# Reading a nanobody's interface with a SUI1 domain protein

The target is a SUI1 domain-containing protein from Pseudobdellovibrionaceae. The site considered here is a mostly helical surface where nonpolar side chains lie among charged ones, and the binder is a nanobody.

Target sequence: MSGDNERKAFEAQQMLLIAEKKFVIVFRIEKNGRGGKTVTILDQLPAYDPFLKELTKELKAKCGVGGMHFIENGRGCIEIQGDKRDAIKKILDVKTIKYKGA

Starting nanobody: EVQLVESGGRLVRTGGSLRLSCAASGFTFSSYIMGWFRQAPGKEREVVAAIYPGDGSTTHASFVKGRFTISRDNAKNTVYLQMNSLKPEDTAVYYCAALSSTLTSSGQIELYWGQGTQVTVSS

Modelled complex:
């Protein structure tokens, strides 16, 4: 059974996408929960948990709000409370990370 | 200065074998993920195999189907690709790569490439 080797192959590929910045973050705005609270979604990130964790930490700190990350369908996703698109775009520009959408 | 220098690429007949080597310097070789990639004309570069630091676990792309084997010699700072049962479809430039196994303090992953070695498989 090669499940561990397949997992490591996927991980290495995700790390390569990060290293070469060969991904484009897709922004969207959603209203979550019954209160309809606005969240900013960063979608289509490489699915490498240490990267998602570190980026989420930075976005939360610089935007002064809560947030979380998760991996779904082999893609990373970050949720940031509120409509923080403009602030996040400035952070991504400094990091030379590409994005599109909302 | 980081250097990755590939060697061993040449013209071989279908069914033949080659061993590629990549000599590394300028970083702590034993702590990096080492990999072989290839790029055929008009195609994107694709992973062939990778070998992790520590336990030396390996992964190979499905298209090699047991024909290629990656290995490393930490004492010689060298990674190898043993290529058996070569097919014309294996014709490509083969690149050695080194990938840091952890994020830097700025949240980056270090990636280094060699210049490539040409493998041509004739029918």
């Amino acid at each position: 059974m090669s499940g561990d080797n397949e997992r490591k192959a996927f991980e290495a590929q995700q790390m390569l996408l990060i290293a070469e910045k060969k991904f484009v973050i897709v922004f969207r705005i959603e209203k979550n929960g019954r209160g309809g609270k606005t969240v900013t979604i960063l979608d289509q990130l490489p699915a490498y948990d240490p990267f998602l964790k570190e980026l989420t930490k930075e976005l939360k700190a610089k935007c002064g709000v809560g947030g979380m990350h998760f991996i779904e369908n082999g893609r990373g996703c970050i949720e940031i409370q509120g409509d923080k698109r403009d602030a996040i775009k400035k952070i991504l520009d400094v990091k030379t990370i590409k994005y599109k959408g909302a | 200065e980081v250097q990755l220098v590939e060697s061993g690429g040449r013209l071989v007949r279908t069914g033949g074998s080659l061993r590629l080597s990549c000599a590394a310097s300028g970083f702590t070789f034993s702590s990096y993920i080492m990999g072989w990639f290839r790029q055929a004309p008009g195609k994107e570069r694709e992973v062939v195999a990778a070998i992790y630091p520590g336990d030396g676990s390996t992964t190979h792309a499905s298209f090699v189907k047991g024909r290629f084997t990656i290995s490393r010699d930490n004492a010689k700072n060298t990674v190898y690709l043993q290529m058996n049962s070569l097919k014309p479809e294996d014709t490509a430039v083969y690149y050695c790569a080194a990938l840091s196994s952890t994020l830097t303090s700025s949240g980056q992953i270090e990636l280094y490439w060699g210049q490539g070695t040409q493998v041509t498989v004739s029918s």

All structures are computed, and every effect described rests on a model's assessment of the interface, with nothing measured. Numbering runs sequentially along each chain and follows no antibody scheme. Each design applies substitutions to the best design so far, initially the starting nanobody, mostly in its binding loops CDR1, CDR2 and CDR3.

## The binding loops along the target's N-terminal helix

The first design is T59I+S100N+I109W. Beforehand, binder Thr59 rests on target Ala9, binder Ser100 grazes target Met15, and binder Ile109 sits among target Met15, Ile18, Ala19 and Tyr48. With these substitutions, binding is expected to decrease sharply. The model finds no reliable placement for the nanobody. Tryptophan may be too bulky for the space isoleucine fills, but its effect cannot be separated from the others.

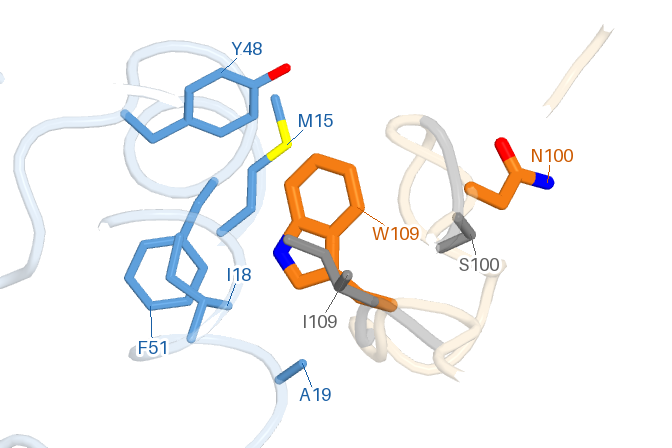
I109W and S100N near target Met15, Ile18, Ala19 and Tyr48, with old side chains gray, new ones orange and target residues blue. In every panel, a dashed line is a polar contact in that particular model; the discussion ignores those that don't recur across predictions.

In I33F+T58S+T59I, the original Ile33 lies against target Met15, Thr58 skims target Asn5, and Thr59 meets target Ala9. The predicted call is reduced binding. Binder Ile59 spreads over target Asn5, Lys8 and Ala9, while binder Phe33 makes no consistent contact. Losing the nonpolar contact at position 33 may outweigh the gains.

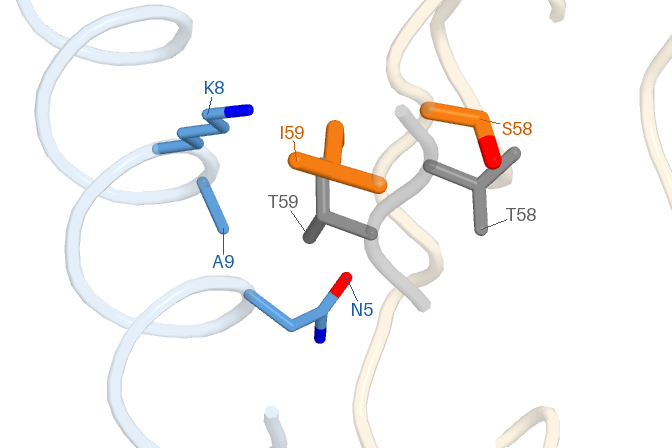
T59I and T58S beside target Asn5, Lys8 and Ala9.

S57E replaces a CDR2 serine that leans on target Lys8 and hydrogen-bonds to it. The computed change in binding is a decrease. The glutamate forms a salt bridge with that lysine but also approaches target Asp4. Repulsion between the two acids probably costs more than the bridge returns, a reason to check every neighbor of a new charge.

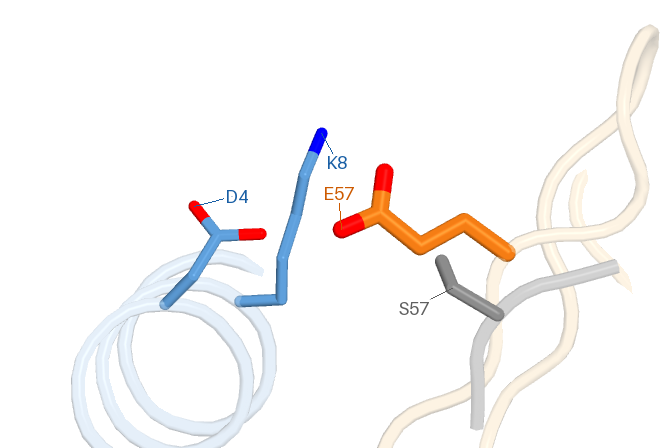
S57E with target Asp4 and Lys8.

S106P+G107L+L111A alters CDR3. Binder Ser106 and Gly107 only brush target Lys95 and Phe51, respectively, whereas binder Leu111 covers target Leu16, Ala19 and Glu20. Once all three are replaced, binding is expected to fall steeply. No dependable complex emerges. Trimming leucine to alanine plausibly removes important nonpolar contact, though the other substitutions could also reshape the loop.

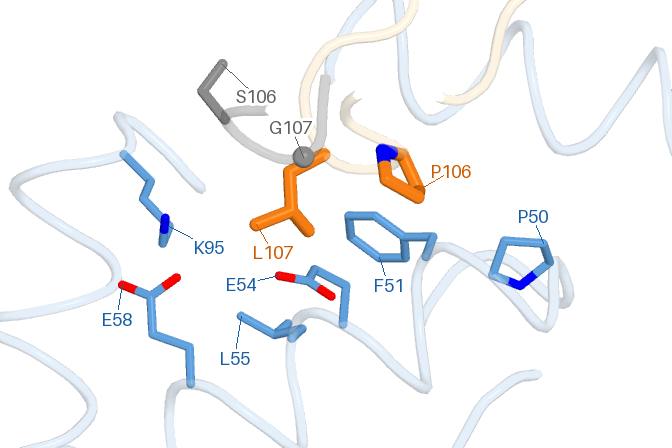
G107L and S106P near target Phe51, Glu54, Leu55 and Lys95.

Y52K+T58K+L99I involves binder Tyr52, which lies along target Lys8 and hydrogen-bonds to its backbone and to target Glu11. Binder Thr58 hardly reaches target Asn5, and binder Leu99 presses on target Met15. The prediction is greatly reduced binding. The pose is too uncertain to read, although losing an aromatic ring and adding two positive charges near target Lys8 could both hurt.

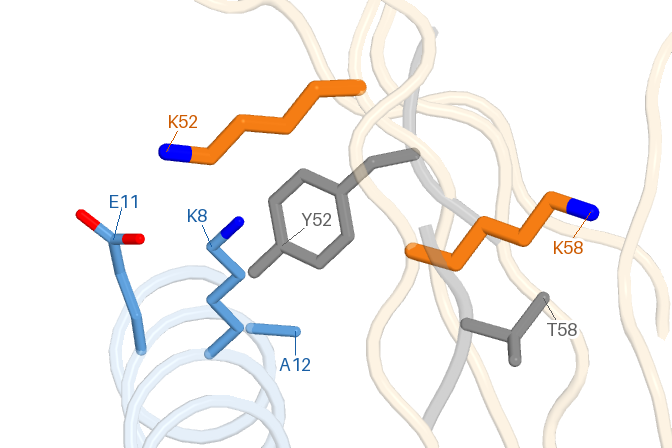
Y52K and T58K with target Lys8, Glu11 and Ala12.

I33V+Y52F+S101M changes the same tyrosine, the isoleucine on target Met15, and binder Ser101, which lightly touches target Met15 and Tyr48. The computed change in binding is an increase, making this the best design so far, and all three substitutions carry forward. Binder Val33 stays on target Met15, and binder Phe52 lies against target Lys8, Glu11 and Ala12 without tyrosine's hydrogen bonds. Binder Met101 also meets target Met15, while its backbone hydrogen-bonds to target Tyr48. Better nonpolar fit may outweigh the lost polar contacts, but the credit belongs to the set.

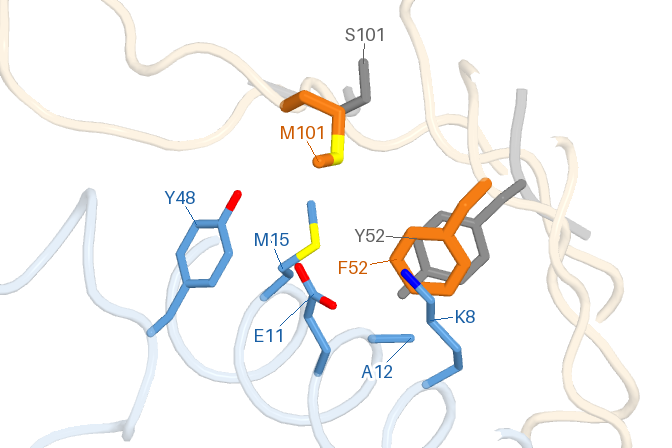
Y52F and S101M with target Lys8, Glu11, Ala12, Met15 and Tyr48.

## CDR3 around target Met15, Tyr48 and Phe51

L103F enlarges a binder leucine that now rests on target Glu54. With phenylalanine there, binding is expected to drop far below that of the best design so far. The ring reaches target Pro50, Phe51 and Glu54, but binder Phe52 loses target Glu11 and Ala12, and binder Leu99 loses target Leu16. The extra bulk seems to shift the nanobody, buying local contact at a cost elsewhere.

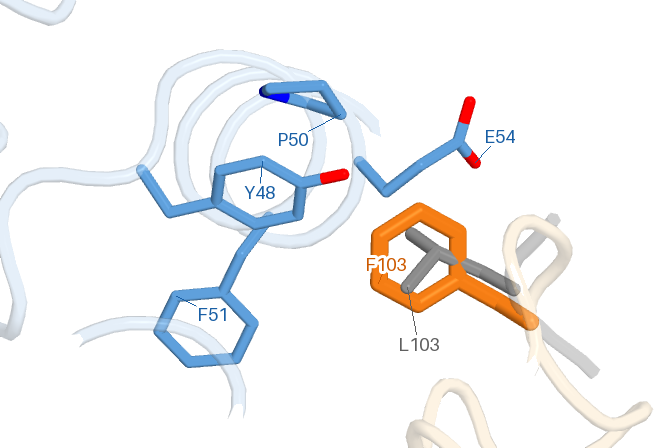
L103F beside target Tyr48, Pro50, Phe51 and Glu54.

L99Y+M101V+I109F replaces three binder residues that converge on target Met15. Among their other contacts, Leu99 meets target Leu16, and Ile109 meets target Ile18, Ala19 and Tyr48. The predicted call is much weaker binding. The model cannot settle on a pose, perhaps because two new rings crowd a region fitted by aliphatic side chains.

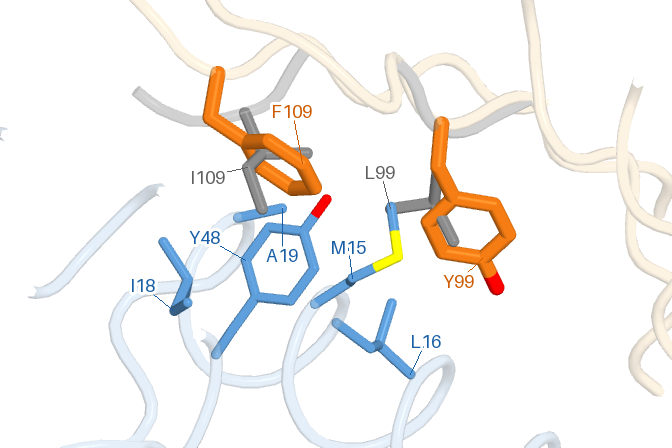
I109F and L99Y, overlaid on the earlier design's pose, near target Met15, Leu16, Ile18, Ala19 and Tyr48.

In A50L+M101F+G107P, binder Ala50 and Gly107 begin at the fringes of target Ala12 and Phe51, respectively, and binder Met101 contacts target Met15 and Tyr48. The modelled change in binding is a large decrease. With no trustworthy pose, contacts cannot explain it. Crowding and a proline-constrained loop are both possible.

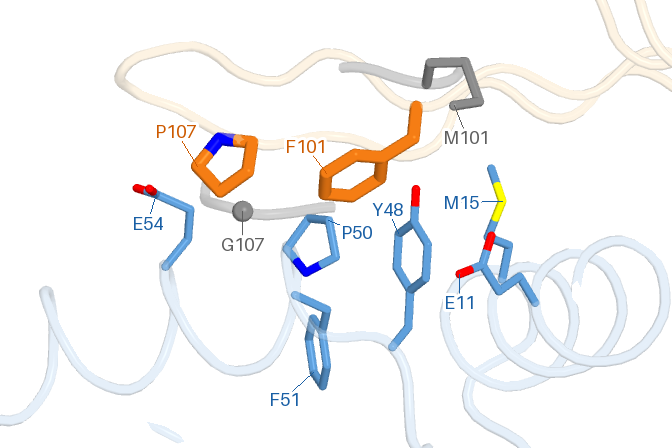
M101F and G107P near target Met15, Tyr48, Pro50 and Phe51.

L103V shortens the leucine that lies on target Glu54. Once valine is in place, binding is expected to increase, and this becomes the best design so far. Although smaller, binder Val103 touches target Tyr48, Pro50, Phe51 and Glu54. A compact branched side chain probably lets the loop settle closer, which also fits the result with phenylalanine.

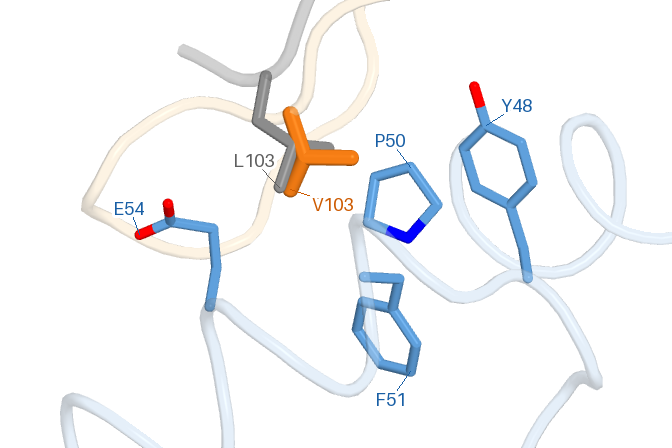
L103V beside target Tyr48, Pro50, Phe51 and Glu54.

## CDR3 near target Lys95 and CDR2 near target Glu11

S106P replaces a binder serine whose backbone now hydrogen-bonds to target Lys95. The prediction is strongly reduced binding. Proline keeps that bond and adds contact with the lysine, while binder Phe52 slips off target Ala12. These small shifts hardly explain so large a loss, though proline's rigid backbone may strain the loop.

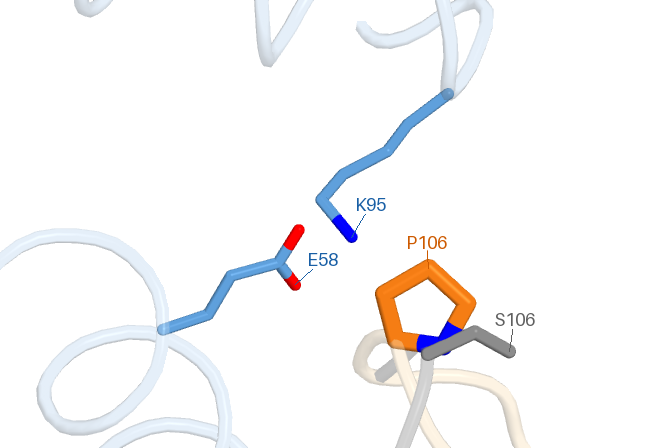
S106P with target Glu58 and Lys95.

F52Y+L99I+V103L spans the site. Binder Phe52 starts on target Lys8, Glu11 and Ala12, binder Leu99 on target Met15, and binder Val103 on the patch around target Phe51. The computed change in binding is a steep decline. Tyrosine brings hydrogen bonds to target Glu11 and the nearby backbone, and isoleucine keeps target Met15. However, binder Leu103 loses target Tyr48 and Pro50, and binder Val33 leaves target Met15. The new bonds apparently fail to repay the lost packing.

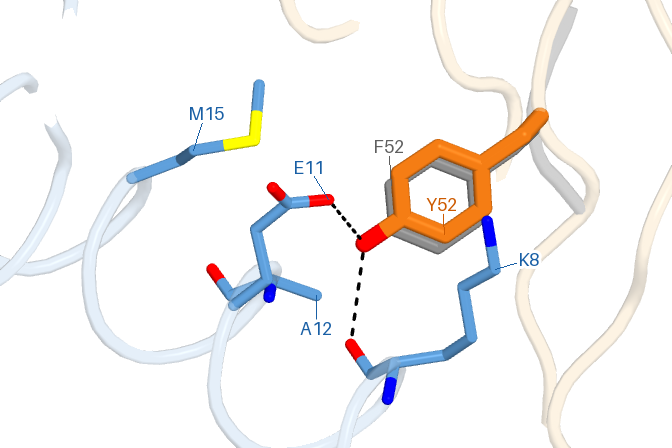
F52Y with target Lys8, Glu11, Ala12 and Met15.

F52W+V103L+G107L starts from those same contacts at positions 52 and 103, with binder Gly107 just within reach of target Ile18, Phe51 and Lys95. With this combination, binding is expected to rise, so all three substitutions enter the best design so far. Binder Trp52 keeps phenylalanine's contacts and adds a hydrogen bond to target Glu11. Binder Leu107 nestles against target Phe51, Glu54, Leu55 and Lys95, while binder Leu103 gives up target Tyr48 and binder Met101 largely disengages. The likely gains are a ring that both packs and donates a hydrogen bond, and a leucine filling space that glycine leaves empty, though this design isolates neither.

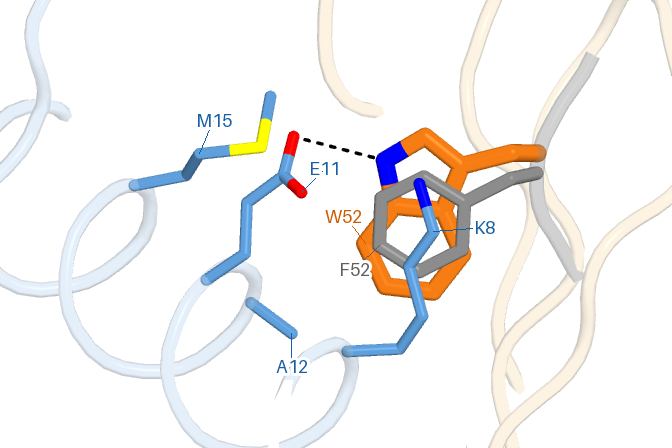
F52W with target Lys8, Glu11, Ala12 and Met15.

S105D changes the binder serine whose backbone has taken over the hydrogen bond to target Lys95. The predicted call is weaker binding. Aspartate retains the bond but gains no salt bridge, so the contacts offer no clear cause. A nearby lysine evidently does not guarantee an acid a partner.

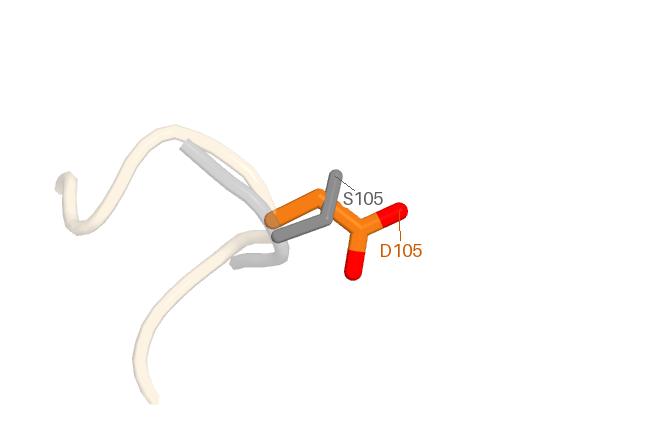
S105D, with no target residue near enough to be drawn.

In V33I+W52Y+L107G, binder Val33 begins by grazing target Met15, binder Trp52 spans target Lys8, Glu11 and Ala12, and binder Leu107 occupies the patch around target Leu55. The modelled change in binding is a marked drop, far below the best design so far. Isoleucine settles on target Met15 and tyrosine adds hydrogen bonds to the target backbone, but glycine keeps only a faint touch on target Phe51. The vacated patch is one plausible cause, and the smaller ring another.

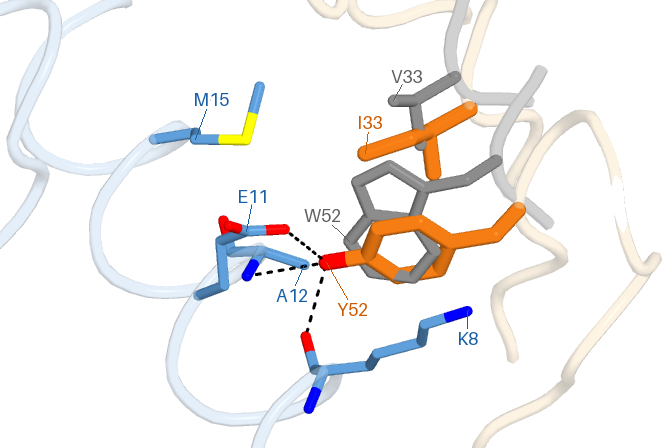
W52Y and V33I near target Lys8, Glu11, Ala12 and Met15.

V33I+W52Y+M101P replaces the same valine and tryptophan along with binder Met101, now only loosely touching target Met15 and Tyr48. In this variant, binding is expected to decrease. Isoleucine again meets target Met15, and the proline's backbone hydrogen-bonds to target Tyr48. Tyrosine bonds to target Lys8 and Glu11 but no longer covers target Ala12. Since binder Leu107 is retained, the result hints that tryptophan matters, although the other two substitutions could contribute.

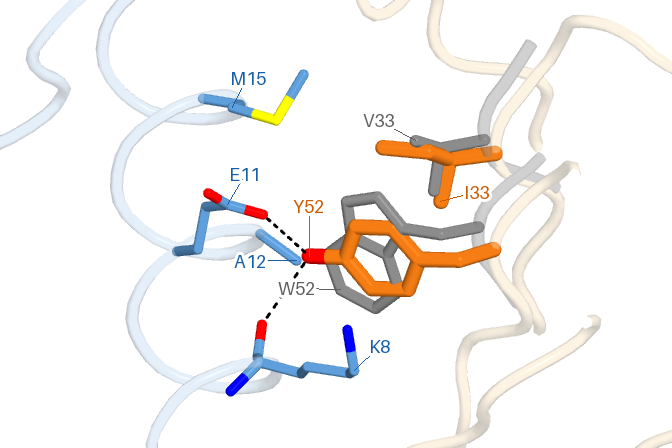
W52Y and V33I alongside target Lys8, Glu11, Ala12 and Met15.

L107G alone removes the side chain lying against target Phe51, Glu54, Leu55 and Lys95. The prediction is reduced binding. Glycine scarcely reaches target Phe51, binder Leu103 loses that residue, and binder Gln108 leaves target Lys21. Leucine therefore seems both to fill the patch and to position its neighbors. The larger predicted loss when V33I+W52Y accompanies L107G suggests that this pair carries its own cost.

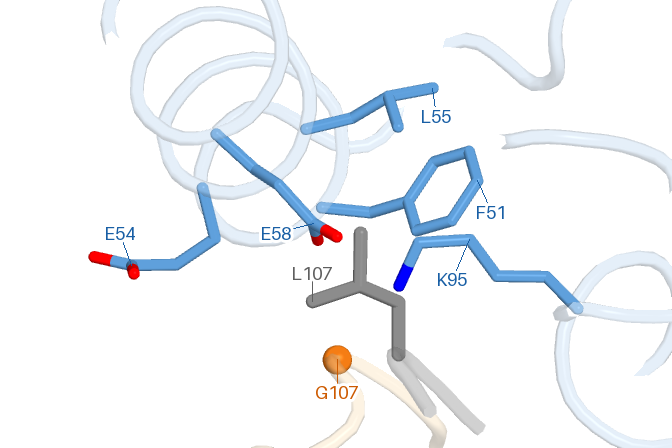
L107G with target Phe51, Glu54, Leu55, Glu58 and Lys95.

## The whole interface

The best design overall carries I33V+Y52W+S101M+G107L relative to the start, with position 103 back at leucine. It is predicted to bind far better than the starting nanobody, and its interface is modelled with confidence.

Final nanobody: EVQLVESGGRLVRTGGSLRLSCAASGFTFSSYVMGWFRQAPGKEREVVAAIWPGDGSTTHASFVKGRFTISRDNAKNTVYLQMNSLKPEDTAVYYCAALSMTLTSSLQIELYWGQGTQVTVSS

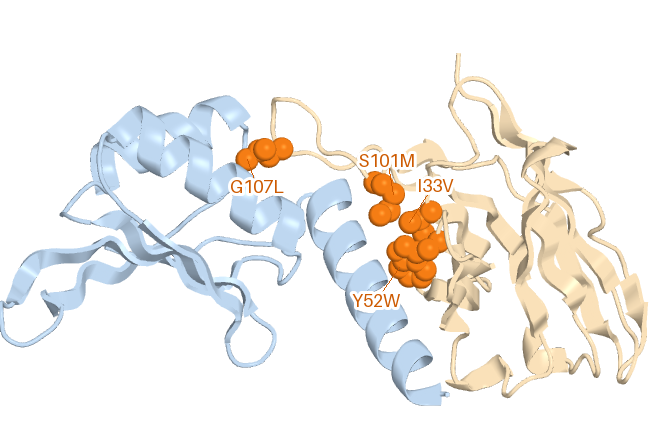
The final complex, with the target pale blue, the binder pale orange and side chains that differ from the start as orange spheres.

Along the target's N-terminal helix, the predictions favor an aromatic residue at binder position 52. The best combination uses tryptophan, covering target Lys8, Glu11 and Ala12 and hydrogen-bonding to the glutamate. Nearby, it keeps a small neutral serine at binder position 57 and a threonine at 59 that hydrogen-bonds to target Asn5. Farther along, nonpolar binder Phe37, Leu99, Ile109 and Leu111 together cover target Met15, Leu16, Ile18 and Ala19, though none is tested alone.

Around target Phe51, the predictions favor aliphatic side chains of moderate size. Leucine at binder position 107 outperforms glycine in a direct comparison. At position 103, valine beats leucine as a single substitution, yet leucine serves in the best combination, so its neighbors may matter.

The predictions disfavor phenylalanine at binder position 103, proline at 106, and the acids tried at 57 and 105. Combinations that put large rings at 99 or 109, shrink 111, or return tyrosine to 52 also fare poorly. Overall, they favor close nonpolar fit across both parts of the site, and an added hydrogen bond or salt bridge is not enough to signal a better design.